Student: How does a small helical protein grip a site where aromatic and aliphatic side chains lie among charged groups and exposed loop backbone? The target is a bacterial acetyltransferase, and the binder has 76 residues.

Target: MFLRNVSNGDLAQVLKQGELTDPNSTSVTVRYHAGEEAGDPVSVEKSGLVFPSGEALPKCWLDAHYRVSF

Starting binder: MRKVLRKLLNEIKKNAGLPEEEQEKEFVKVALKEVEGFSKKEKDELMRELRKEAEISEYPRAIHHMIHIIWELKNR

This is the structural model for those sequences.
């Protein structure tokens, strides 16, 4: 899965999906592909990431108090 | 499985522009009707197919919202 860094527009490959979907994780381990060495994992804050389209990440990934009402 | 996936994708497209709270109401309704009765294995397969759709979708946020709802149904 790829996300986009809002500050510079670089594509970030998600390396740890569990961090991405867990609202208790404020950051996610990624690898950038825009002009840097491949294979350099870094931790980035999810608040600085969007989908490649520019759409925001879903609330269930960001808010640990999010509950689905059935 | 393919029929239910199509129904979910249509519902996602129809409601992708709604505020997340209103979107959730519509998604919960269709998930209870179409997905609640699926086995855990079938729910896993459905979530996997929806993740594939999210990779190419104009509405990745809405698809991932539906995936989370199915995950919560699986873990009730």
């Amino acid at each position: 899965m790829f996300l986009r860094n809002v500050s510079n527009g670089d594509l970030a490959q998600v390396l740890k999906q569990g961090e991405l979907t867990d609202p208790n994780s404020t950051s996610v381990t990624v690898r950038y592909h825009a002009g840097e060495e491949a294979g350099d994992p870094v931790s980035v804050e999810k608040s600085g990431l969007v989908f490649p389209s520019g759409e925001a990440l879903p609330k269930c990934w960001l808010d640990a108090h999010y509950r689905v009402s059935f | 499985m393919r029929k239910v996936l199509r129904k979910l994708l249509n519902e996602i497209k129809k409601n992708a522009g709604l505020p997340e709270e209103e979107q959730e109401k519509e998604f919960v309704k269709v998930a209870l009707k179409e997905v609640e009765g699926f086995s855990k294995k079938e729910k896993d397969e459905l979530m996997r197919e929806l993740r594939k759709e999210a990779e190419i979708s104009e509405y990745p946020r809405a698809i991932h919202h539906m995936i989370h709802i199915i995950w919560e149904l699986k873990n009730r």

Tutor: It has to cover the greasy surfaces while leaving polar groups with partners or water. Here the binder's second and fourth helices face the target. Every structure and binding effect we discuss comes from computation, not measurement. Each mutant is compared with the parent sequence, meaning the best design so far.

Student: What does E20Y do? Glu20, in the binder's second helix, rests against target Lys59 and hydrogen-bonds to its backbone.

Tutor: The mutation is computed to be unfavorable. Tyrosine keeps both interactions and adds target Pro58 and Tyr66, while new hydrogen bonds appear elsewhere. Those gains may not repay the loss of a negative charge beside the lysine.

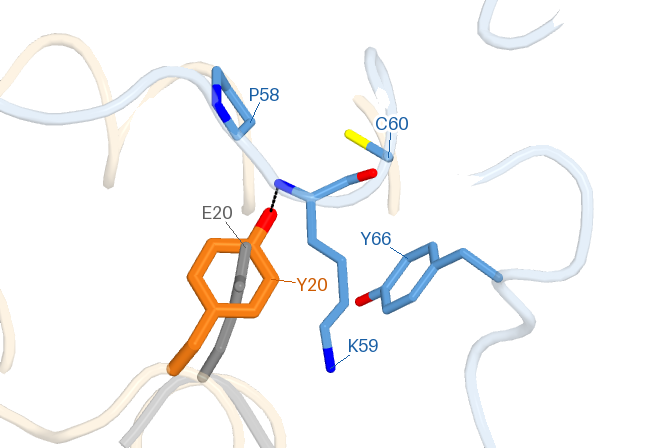
E20Y beside target Pro58, Lys59, Cys60 and Tyr66, with the old side chain gray, the new one orange and target residues blue. In every panel, a dashed line is a polar contact in that particular model; the text follows the consensus of the predictions, so the two can differ.

Student: And Y59N? Binder Tyr59, in the loop before the fourth helix, only grazes target Glu55.

Tutor: The predicted effect is strongly negative, and no reliable binding arrangement emerges. So faint a contact doesn't explain that; perhaps the ring supports the binder's own structure.

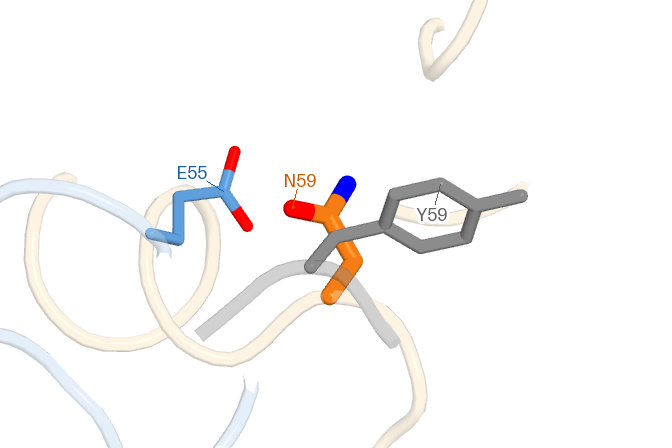
Y59N near target Glu55.

Student: What about P60E/H64L, in the fourth helix? Both original residues touch target Phe51, and His64 also meets Trp61.

Tutor: This is a much poorer predicted binder, with no dependable placement on the target. Glutamate may be unwelcome beside Phe51, or leucine may fit the aromatics badly, but the two effects can't be separated.

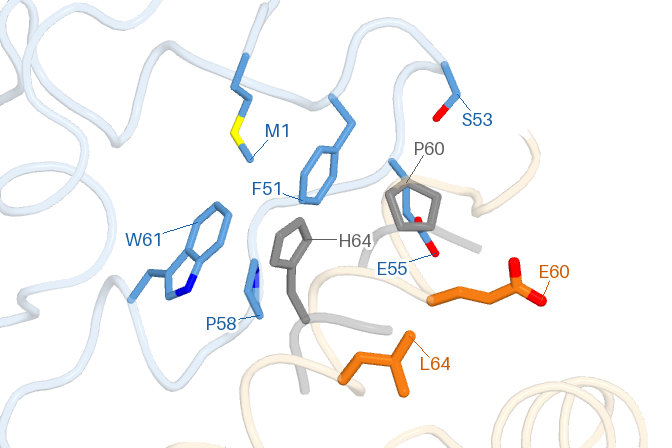
P60E/H64L laid onto the parent's pose, with target Met1, Phe51, Ser53, Glu55, Pro58 and Trp61.

Student: R61M is on the same helix. Arg61 lies against target Phe51 and the stretch from Glu55 to Pro58, and its backbone hydrogen-bonds to Glu55.

Tutor: Here the predicted effect is negative. Methionine retains the backbone bond but lets go of target Ala56 and Leu57. Arginine's reach, and its positive charge near Glu55, probably both help.

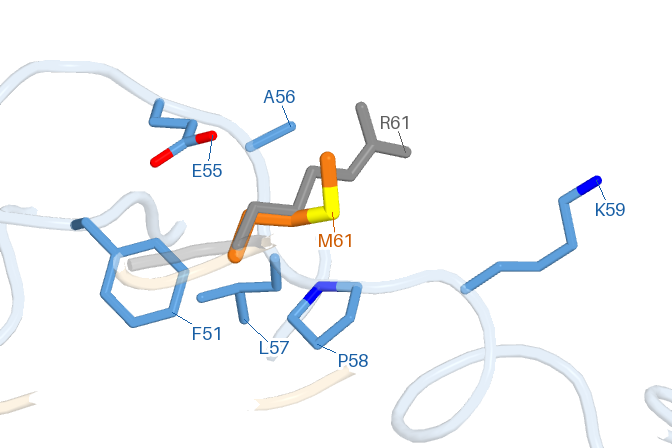
R61M with target Phe51, Glu55, Ala56, Leu57, Pro58 and Lys59.

Student: How does E72Y fare? Glu72, late in the fourth helix, sits against target Val68 and Phe70.

Tutor: It is computed to be highly unfavorable, leaving the complex's geometry uncertain. Although those neighbors are hydrophobic, a rigid ring may not fit beside them.

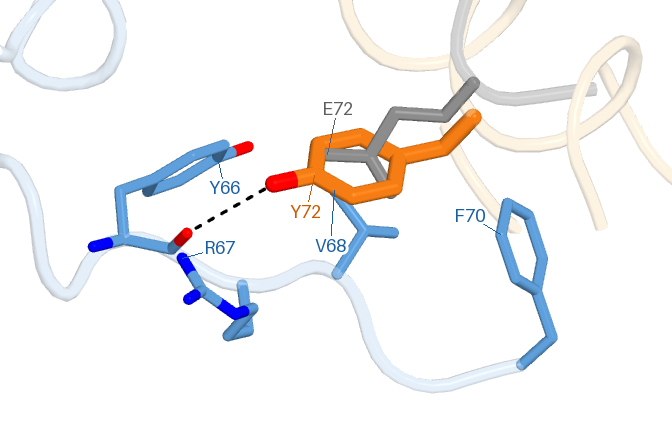
E72Y with target Tyr66, Arg67, Val68 and Phe70.

Student: Suppose we take K13E/E72R. Lys13, in the first helix, has no lasting target contact, while Glu72 has those same two neighbors.

Tutor: That gives a better predicted binder, which becomes the parent sequence. Glu13 stays out of the interface. Arg72 keeps both neighbors and hydrogen-bonds to the backbone of target Tyr66, despite approaching the positively charged Arg67. Its long, flexible side chain plausibly helps, though neither mutation can be credited alone.

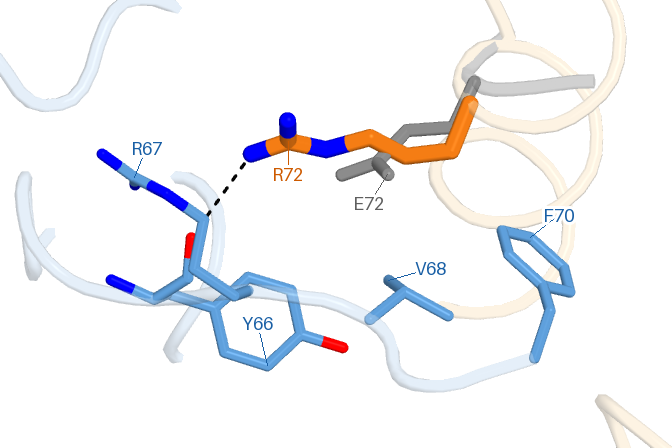
E72R with target Tyr66, Arg67, Val68 and Phe70.

Student: Then H68Y/R72E? His68, in the fourth helix, touches target Cys60 and Tyr66, and Arg72 has its new hydrogen bond.

Tutor: The pair is computed to be unfavorable. Tyr68 additionally reaches target Val68, but Glu72 lacks the hydrogen bond, and binder Arg61 slips off target Leu57. The reversal at 72 could be responsible, but so could the bulkier ring at 68.

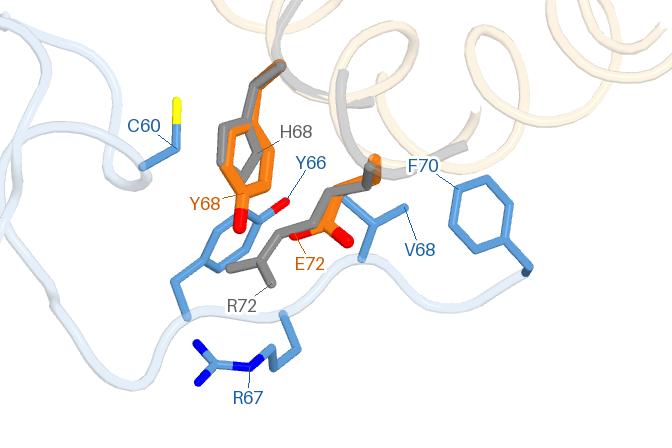
H68Y/R72E with target Cys60, Tyr66, Arg67, Val68 and Phe70.

Student: What of R2K? Arg2, in the first helix, makes no regular contact with the target.

Tutor: The predicted effect is about neutral, so the parent sequence stays. Lysine preserves the charge and likewise remains clear of the target.

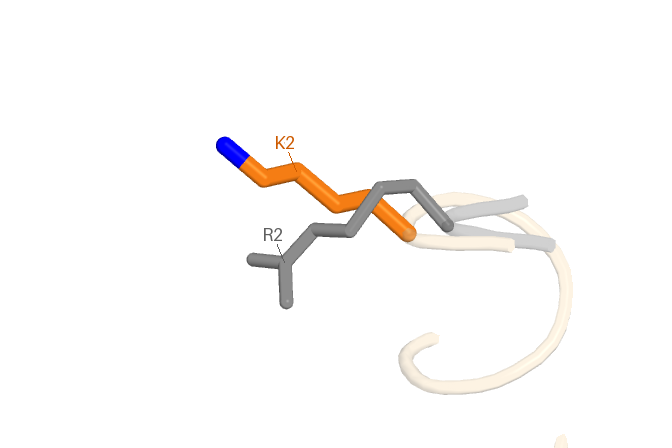
R2K, with no target residue close enough to draw.

Student: And R61I? In this parent, Arg61 touches target Phe51, Glu55, Leu57 and Pro58, with its backbone bond to Glu55.

Tutor: The mutant is a far poorer predicted binder, without a convincing docked position. Isoleucine is uncharged, shorter and branched near the backbone, so it probably can't stretch along that loop.

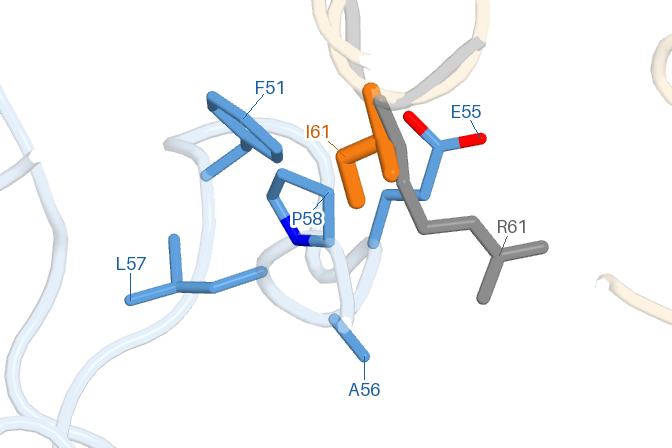
R61I laid onto the parent's pose, with target Phe51, Glu55, Ala56, Leu57 and Pro58.

Student: How does R61Q compare, replacing the same arginine along that loop?

Tutor: Its predicted effect is negative, though less severe. Glutamine holds on to Glu55 and Pro58, including the backbone bond, but loses Phe51 and Leu57. Together with methionine, this suggests that a flexible chain preserves the pose, while arginine's length and charge add something more.

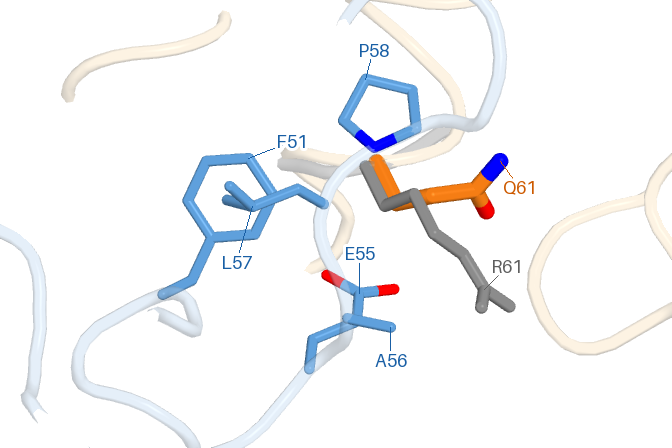
R61Q with target Phe51, Glu55, Ala56, Leu57 and Pro58.

Student: What happens with R72H? Arg72 contacts target Val68 and Phe70 and bonds to the Tyr66 backbone, close to Arg67.

Tutor: This is computed to be very unfavorable. Histidine still touches Val68 and Phe70, but the hydrogen bond goes. Glutamate also lacks that bond and does less badly, so with tyrosine in mind, I suspect rings suit this position poorly.

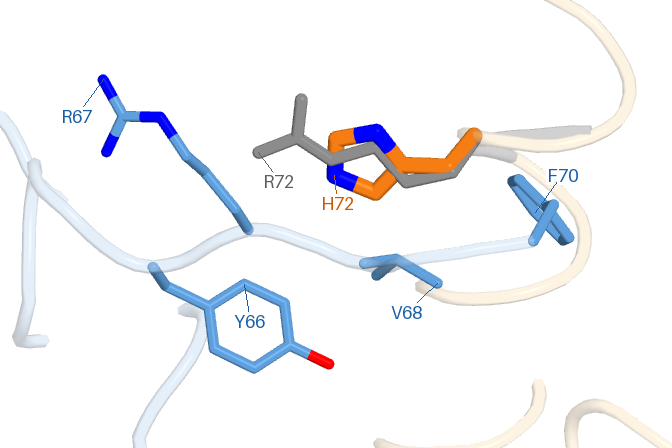
R72H with target Tyr66, Arg67, Val68 and Phe70.

Student: Consider I69M. Ile69, in the fourth helix, also nestles against target Val68 and Phe70.

Tutor: A large negative effect is predicted, and the binder finds no trustworthy pose. Both side chains are hydrophobic, so isoleucine's compact, branched shape is probably what matters.

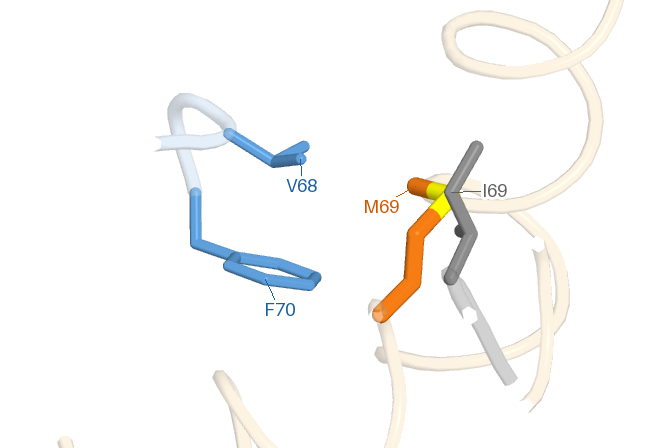
I69M with target Val68 and Phe70.

Student: What about E20K, where Glu20 hydrogen-bonds to the backbone of target Lys59?

Tutor: It makes a much poorer predicted binder, whose placement is unresolved. Lysine can't accept a hydrogen bond as glutamate can, and its charge may repel Lys59.

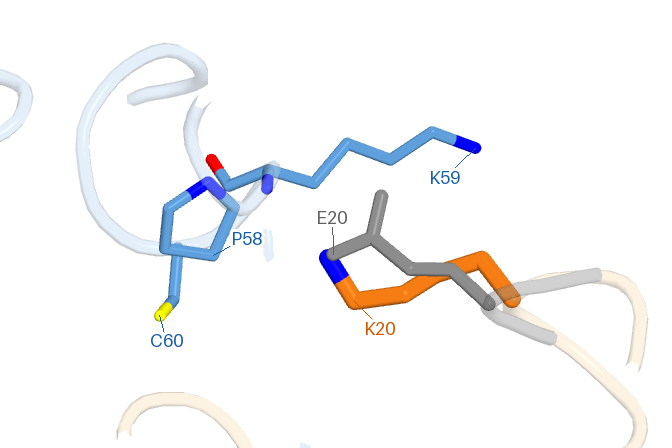
E20K laid onto the parent's pose, with target Pro58, Lys59 and Cys60.

Student: And E20F, replacing that same hydrogen-bonding glutamate?

Tutor: That mutation is computed to be severely unfavorable, again without a credible pose. Phenylalanine lacks the hydroxyl of tyrosine, which keeps the bond and costs less, albeit in an earlier parent. An oxygen able to hydrogen-bond seems valuable here, preferably a charged one.

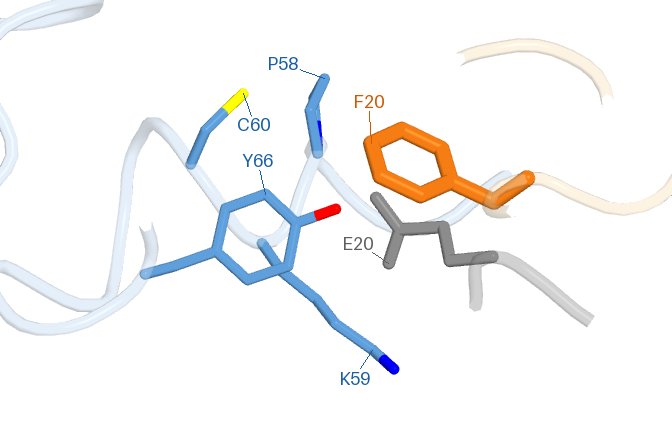
E20F with target Pro58, Lys59, Cys60 and Tyr66.

Student: What does R76Q do? Arg76, at the binder's C-terminal tip, leans on target Phe70.

Tutor: The predicted effect is positive, and this becomes the parent sequence. Gln76 merely brushes Phe70, while binder Glu24 gains a hydrogen bond to the backbone of target Ser69. Arg72 moves away from target Arg67 and gives up its Tyr66 bond, and Arg61 loses Leu57. A small shift may relieve repulsion; in any case, that Arg72 bond looks dispensable.

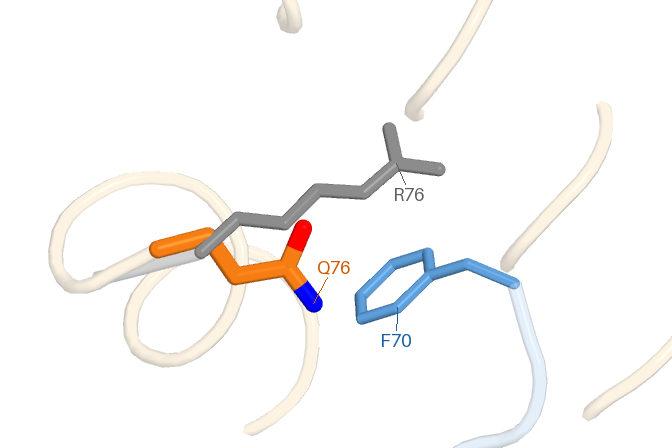
R76Q beside target Phe70.

Student: And I63F? Ile63 is in the fourth helix but has no consistent contact with the target.

Tutor: It is computed to be favorable and is carried forward. Phe63 doesn't engage the target either, although Arg61 regains target Leu57 and leaves Phe51. These contacts don't explain the gain; altered packing within the binder is one possibility.

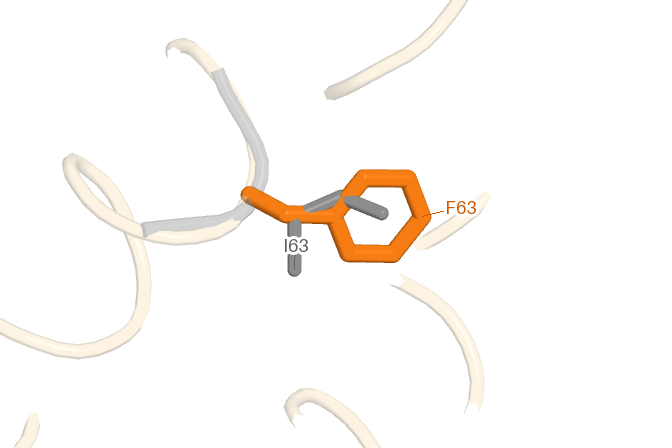
I63F, with no target residue near enough to draw.

Student: Where does that leave the design?

Tutor: The best overall is K13E/I63F/E72R/R76Q, a far better predicted binder than the start, with a confidently modelled interface.

Final binder: MRKVLRKLLNEIEKNAGLPEEEQEKEFVKVALKEVEGFSKKEKDELMRELRKEAEISEYPRAFHHMIHIIWRLKNQ

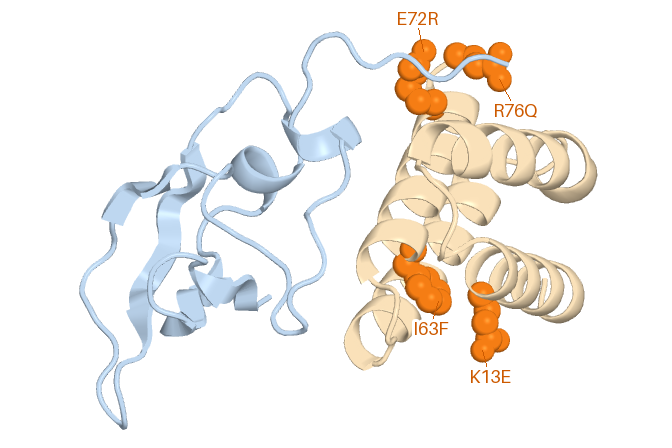
The whole final complex, with the target pale blue, the binder pale orange and side chains that differ from the start as orange spheres.

Student: So what does this target want from a binder?

Tutor: The predictions favor hydrophobic cover for target Val68 and Phe70. Binder Ile69 meets both and does best left branched, while Val28 and Leu32, from the second helix, join Leu73 around Phe70. At 72, they favor a long, flexible arginine and disfavor rings.

Polar contacts accompany that packing. The predictions prefer an acidic side chain at binder position 20, by target Lys59, over a base or an aromatic. They also prefer arginine at 61, along the target's Glu55 loop, over shorter, neutral replacements. Binder Glu24 and His65 hydrogen-bond to target Tyr66, although neither is varied here.

Binder Pro60, His64 and His68 cover target Phe51, Trp61, Cys60 and Tyr66 between them, and seem worth keeping, with evidence only from paired mutations. At the margins, the predictions favor binder Tyr59, Phe63 and a neutral Gln76. Avoid adding hydrophobic bulk at the interface merely to gain contacts, since the predictions here appear to reward shape and polar pairing more.